The binder covers a patch of strands and neighbouring loops on an ester cyclase from Chryseobacterium viscerum, where exposed hydrophobic side chains lie among polar and charged ones. It is a 94-residue minibinder that meets this surface mainly with its fourth helix. No lab work is involved: the structures and the changes in binding are all computed.

Target sequence (possibly one domain of the protein): MMRRGFPHIEWSNEEMITENDKVAVRFTMKGTHKGTFFGVPATGKPIAVSAMNFYRFYENKIIEEVGQPDLLGLLTQIGAVPAI

Starting binder: MTIEVELIIPSDLGGDPEEAERYFTAEDFLEFLRTNSSLGEMLKNVEITASREGDDVEITLVFDVDEELSDAEKRARQIEVFQALRFFVFYYLS

In silico complex, binder last:
């Protein structure tokens, strides 16, 4: 559903930590709420939220990606849930 | 040097490699990067293909960089391109 709510998304990696065949990445996603997202009509509000991904390499290829996006932060920023 | 990145699309999201190759072209990927990232200026000779991987579709992206990278730098570039490819694919499918 990201495309409909956020037709233009940018991301930047903030930090990478490497251990053997594993890399943990913390990154930021930025966009503008220009369409319906989780039932919330477009608000025009900018968002900037963190995410963390874990990558595992095997034979020089990425074989695993597991991520933890800050969805609560995103919904808070567009006014879908109360700020805390 | 030439670097390869592979992304699996599960069958419940898109299970036809011929259709995947029509939607996920190198030209469209580079256009996506121009509007969403500055990464595209660092990628040369981008090629995208799709193939069957069990019940799933595997997207393979190959590109060149102008310099020799250390192992750590290569992994970082692979992650950057993998992130971009994942956004590109999921943006189209979702």
């Amino acid at each position: 559903m990201m495309r409909r709510g956020f037709p233009h998304i940018e991301w930047s990696n903030e930090e990478m930590i490497t251990e053997n065949d594993k890399v943990a990445v913390r990154f930021t996603m930025k966009g503008t709420h220009k369409g319906t997202f989780f039932g919330v009509p477009a608000t025009g509000k900018p968002i900037a939220v963190s995410a963390m991904n874990f990558y595992r390499f095997y034979e020089n290829k990425i074989i695993e990606e597991v991520g933890q996006p800050d969805l609560l932060g995103l919904l808070t920023q567009i006014g879908a849930v109360p700020a805390i | 040097m030439t670097i390869e990145v592979e992304l699996i699309i599960p069958s419940d999201l898109g299970g036809d490699p011929e259709e995947a190759e029509r939607y996920f072209t190198a030209e469209d990927f580079l256009e996506f990067l121009r509007t969403n990232s500055s990464l595209g200026e660092m990628l040369k000779n981008v090629e995208i293909t799709a193939s069957r991987e069990g019940d799933d579709v595997e997207i393979t992206l190959v590109f060149d960089v102008d310099e020799e990278l250390s192992d750590a730098e290569k992994r970082a570039r692979q992650i950057e391109v993998f992130q971009a490819l994942r956004f590109f694919v999921f943006y189209y499918l979702s």

Every change is to the binder. Each candidate is made from, and compared with, the baseline, meaning the best design so far.

I79→V, in helix 4, is predicted to bind better and becomes the baseline. Isoleucine lies against the target's M16, V23, V25, Y55 and F57, and valine keeps all but V25. The binder's A72 and E80 newly reach the target's T18 and M16, so the shorter side chain may let the helix settle more comfortably.

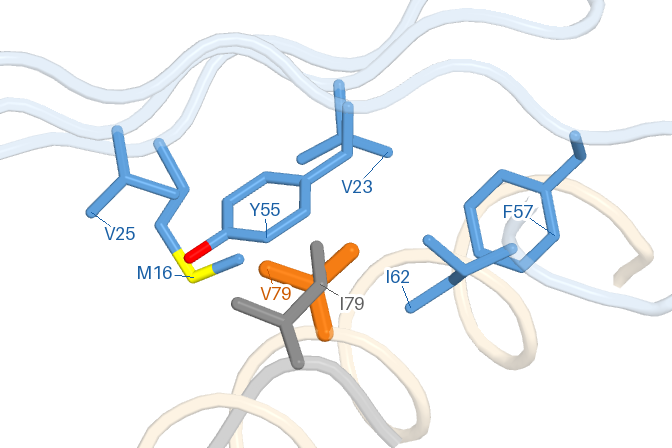
I79→V beside the target's M16, V23, V25, Y55, F57 and I62, with the old side chain gray, the new one orange and the target's residues blue. Throughout, dashed lines are the polar contacts of just the one model drawn; the description keeps to bonds found in a majority of the models.

With L13→E/N36→K/A72→K, predicted affinity rises, and all three are carried forward. Loop position 13 loses a faint touch with the target's R3. In helix 2, K36 gives up asparagine's hydrogen bond to the target's I9 backbone and only grazes E10 and W11, while K72 in helix 4 stays against the target's T18. These contacts do not explain the gain, though the new charges at 13 and 36 complement the nearby target residues.

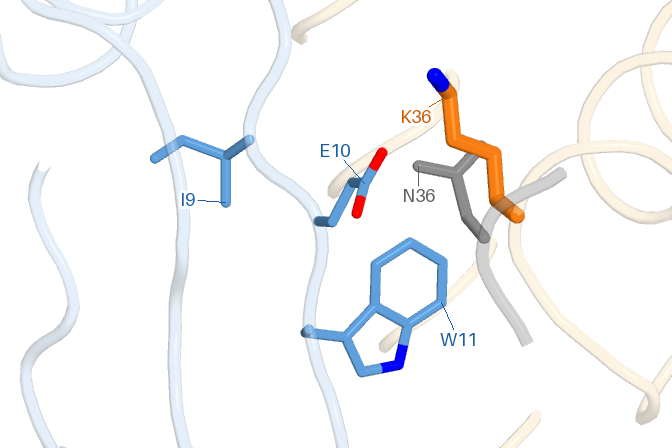
N36→K near the target's I9, E10 and W11.

Predicted binding is stronger for F32→Y/F82→V/F90→D, the next baseline. Position 32 in helix 2 still rests on the target's W11. In helix 4, V82 keeps the target's I62 but lets go of Y55 and E65, and D90 adds a salt bridge to the target's R3, which phenylalanine merely leaned on. That charge pair is a plausible contributor, but no change is isolated.

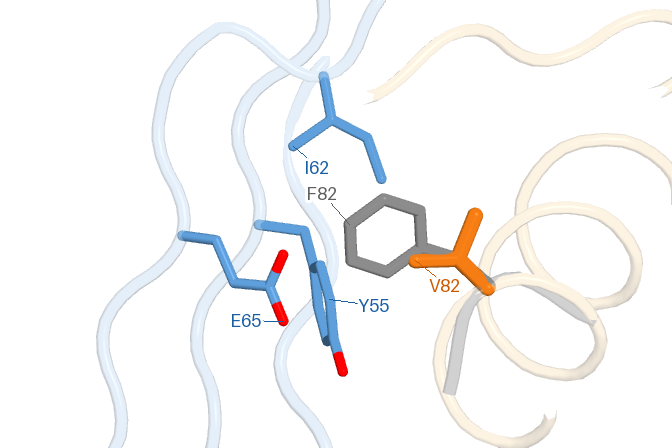
F82→V with the target's Y55, I62 and E65.

E4→V/E13→D/Y32→H is predicted to bind worse and is dropped. Position 4 in strand 1 touches the target's N60 either way. D13 loses the backbone hydrogen bond that E13 makes to the target's R3 in the current baseline, and the smaller, more polar H32 hardly reaches the target's W11. Either loss could matter.

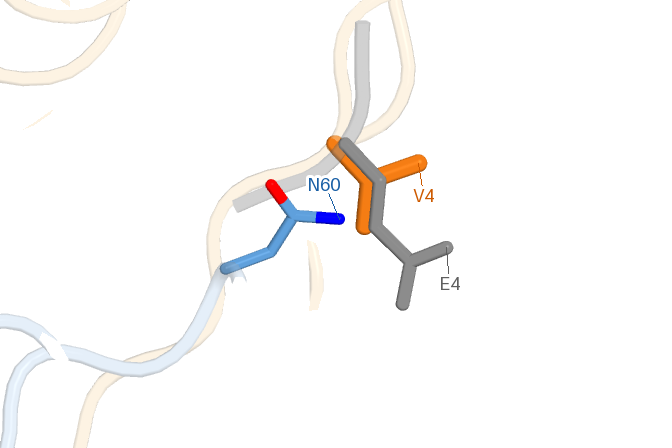
E4→V next to the target's N60.

For Y91→L, near the end of helix 4, the predicted effect is negative. Tyrosine lies against the target's H8, whereas leucine only brushes R3 and P7. The binder's Y32 contact and Q83 hydrogen bond with the target's W11 also go, suggesting a disturbance beyond the changed site. Y91 stays.

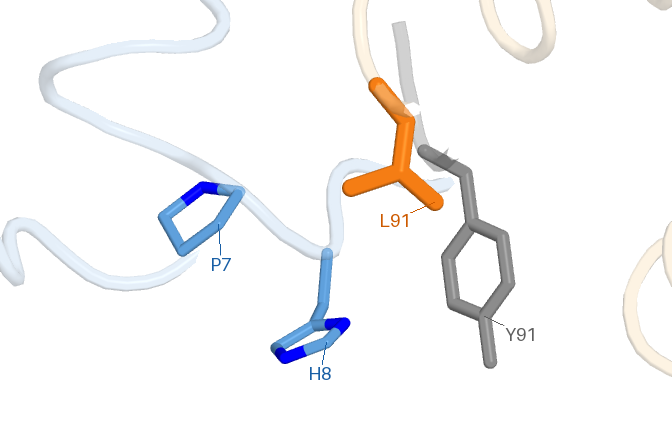
Y91→L by the target's P7 and H8.

S11→A/K74→R/R75→M leaves predicted binding about the same and is not kept. Loop position 11 has no lasting contact before or after, and R74 in helix 4 preserves lysine's hydrogen bond to the target's N60. M75 trades a hydrogen bond to the target's E59 backbone for contact with D21 and V23, still touching T18 and F57. The gains and losses may offset each other.

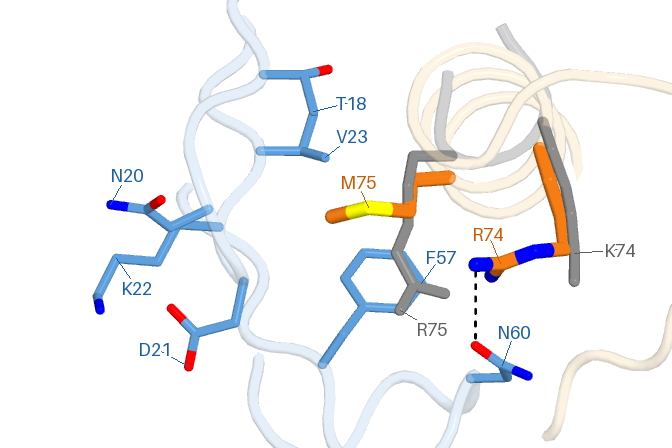
R75→M and K74→R among the target's T18, N20, D21, K22, V23, F57 and N60.

K74→R alone makes no real difference to predicted affinity, so the baseline stands. Both long, positive side chains hydrogen-bond to the target's N60. Nearby, the binder's E6 swaps a backbone hydrogen bond with the target's N60 for a salt bridge with K61, apparently an even exchange.

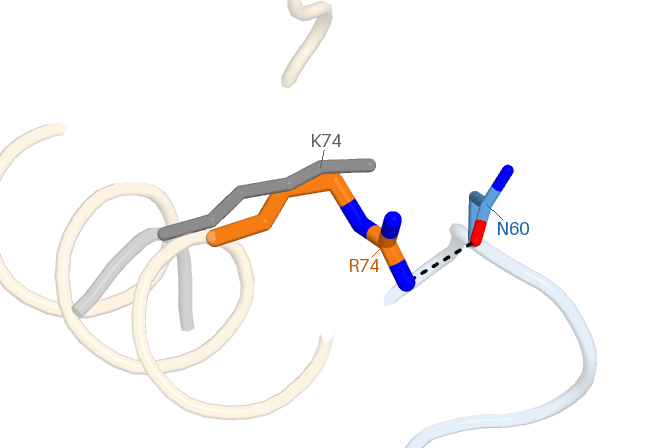
K74→R at the target's N60.

Predicted affinity falls with D12→I/E13→Y/D90→W, which is discarded. Loop position 12 stays clear of the target, and Y13 loses the backbone hydrogen bond to the target's R3. W90 spreads over the target's M2, R3, P7 and I9 and hydrogen-bonds to the F6 backbone, but cannot form a salt bridge. Broader contact may not make up for removing acidic side chains near R3.

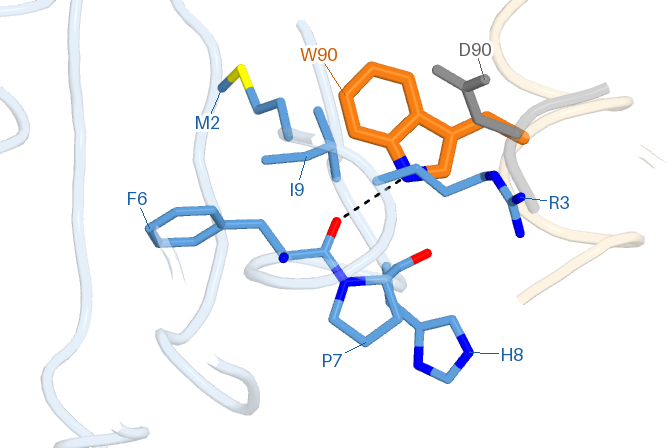
D90→W against the target's M2, R3, F6, P7, H8 and I9.

S94→R, at the binder's C-terminus, is predicted to bind worse and is set aside. Serine sits against the target's P7, while arginine brings a positive charge close to the target's R4. Repulsion is the likely cause.

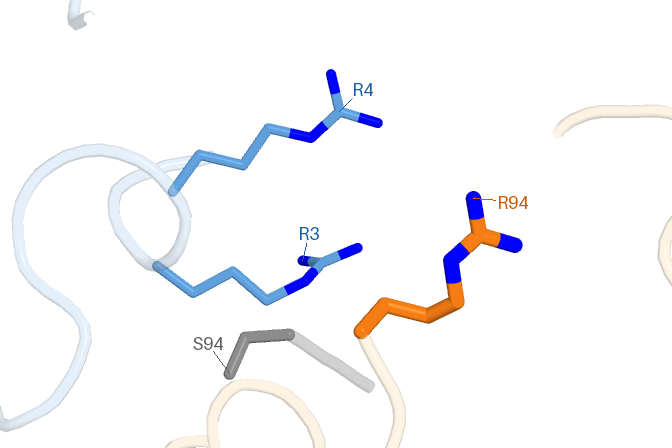
S94→R near the target's R3 and R4, with the old binder laid onto the new pose.

The predicted effect of Y91→D is roughly neutral, and it is not adopted. Aspartate keeps contact with the target's H8 and adds a hydrogen bond to its backbone, although the binder's D90 loses its salt bridge. Set beside the leucine result, this suggests that reaching H8 matters more than having a ring.

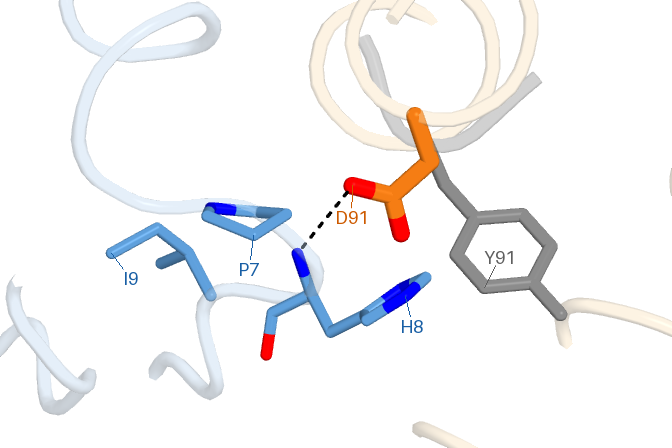
Y91→D alongside the target's P7, H8 and I9.

E4→S/V79→D/F87→M is predicted to bind far worse and is rejected. The complex cannot be modelled reliably, so the new contacts are unknown. In the baseline, V79 sits among the target's M16, V23, Y55 and F57, and F87 in helix 4 covers the target's I9, W11, F27 and M29. Burying a charge at 79 is probably costly, but the other changes may share the blame.

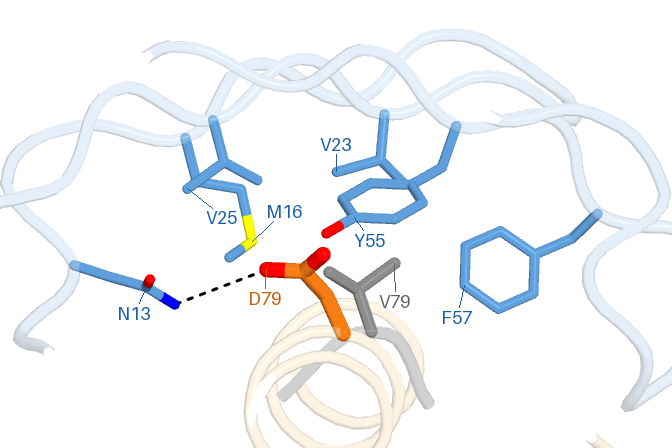
V79→D with the target's N13, M16, V23, V25, Y55 and F57.

Predicted binding is weaker with F87→L, so phenylalanine remains. Leucine retains the target's W11 but no longer reaches I9, F27 or M29. This hydrophobic patch seems to need the breadth of the aromatic ring.

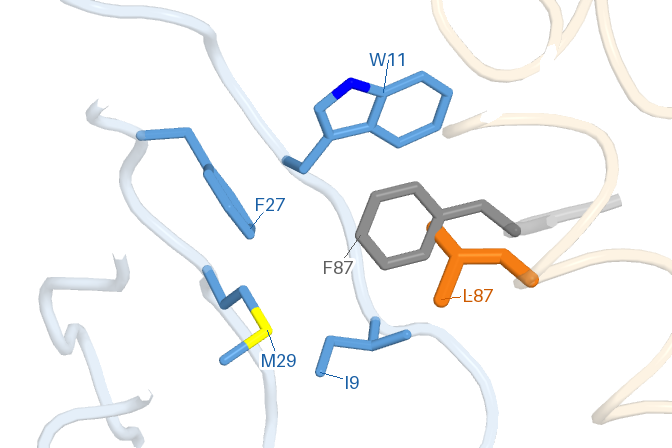
F87→L facing the target's I9, W11, F27 and M29.

With Y32→H/A76→L/D90→L, predicted affinity falls sharply, and the baseline is unchanged. H32 still touches the target's W11, and L76 in helix 4 extends from the target's M16 to T18 and V23. L90 stays beside the target's R3 without a salt bridge. The lost charge pair and crowding at 76 are possible causes that this candidate cannot separate.

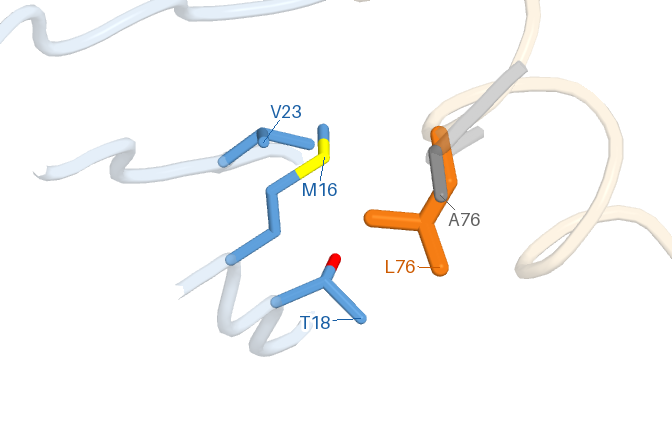
A76→L by the target's M16, T18 and V23.

G15→V/A50→P/K74→R is predicted to bind better and takes over as the baseline. Neither loop position 15 nor position 50 in strand 2 holds a contact with the target, before or after, and R74 keeps the hydrogen bond to the target's N60. Since K74→R alone is neutral, the other changes may help indirectly, perhaps by restricting the binder's backbone. The binder's E13 now forms a salt bridge with the target's R3.

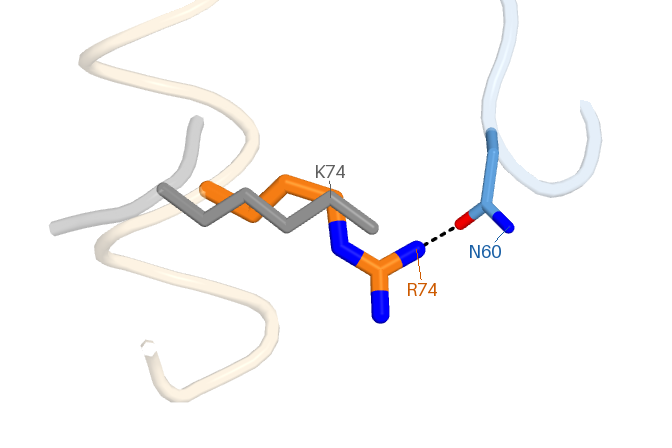
K74→R beside the target's N60.

Predicted affinity holds level with K72→H, and lysine is retained. Both side chains rest against the target's T18, a contact that does not appear to need a full positive charge.

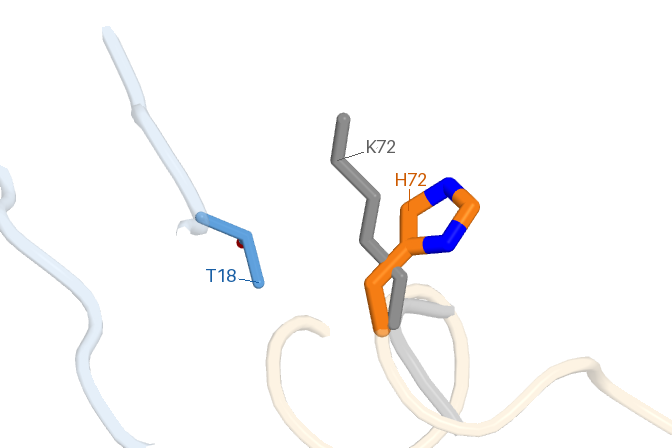
K72→H at the target's T18.

For K72→Q/R74→Q/V79→F, the predicted effect is negative, and none is kept. Q72 gains hydrogen bonds with the target's T18, but Q74 loses the one to N60. F79 adds the target's M16, V25 and I62 to valine's V23, Y55 and F57. The ring may hold the helix too far out, though its effect cannot be separated from the loss at 74.

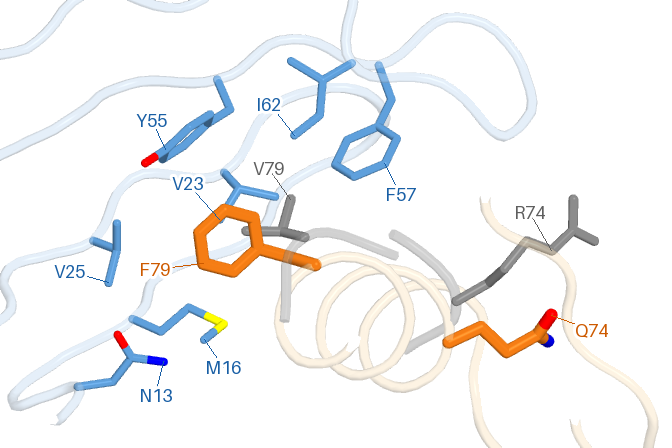
V79→F and R74→Q, shown with the target's N13, M16, V23, V25, Y55, F57 and I62.

The best design overall carries L13→E/G15→V/F32→Y/N36→K/A50→P/A72→K/K74→R/I79→V/F82→V/F90→D. It is predicted to bind far better than the start, with a confidently modelled interface.

Final binder: MTIEVELIIPSDEGVDPEEAERYFTAEDFLEYLRTKSSLGEMLKNVEITPSREGDDVEITLVFDVDEELSDKERRARQVEVVQALRFFVDYYLS

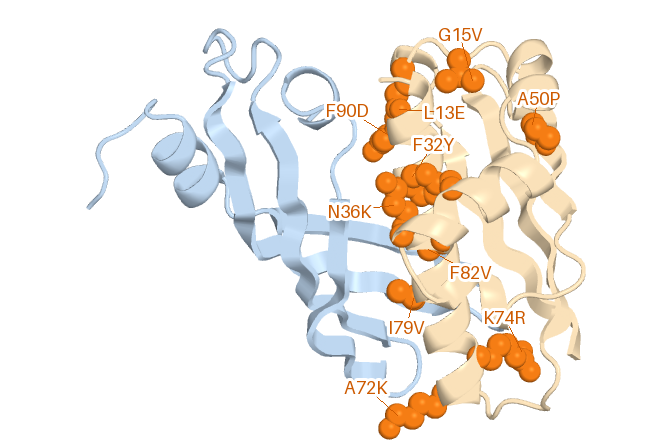
The whole final complex, with the target pale blue, the binder pale orange and the side chains that differ from the start as orange spheres.

The predictions favor a helix that fits two hydrophobic patches on this target. The patch around V23, Y55 and F57 prefers a small nonpolar side chain, valine, at binder position 79. The patch of I9, W11, F27 and M29 prefers phenylalanine at 87, with the binder's Y32 and Q83 also engaging W11. These preferences at 79 and 87 are supported by single changes.

At the edges, the better-scoring combinations place acids at binder positions 13 and 90 near the target's R3, lysine at 36 opposite the target's E10, and lysine or arginine at 74 to hydrogen-bond with the target's N60. Position 91 does well with tyrosine or aspartate against the target's H8. The predictions argue against a positive charge at 94 and leucine at 87 or 91. Less certainly, since these come with other changes, they disfavor charge or bulk at 79, bulk at 76, histidine at 32 and hydrophobic replacements for D90.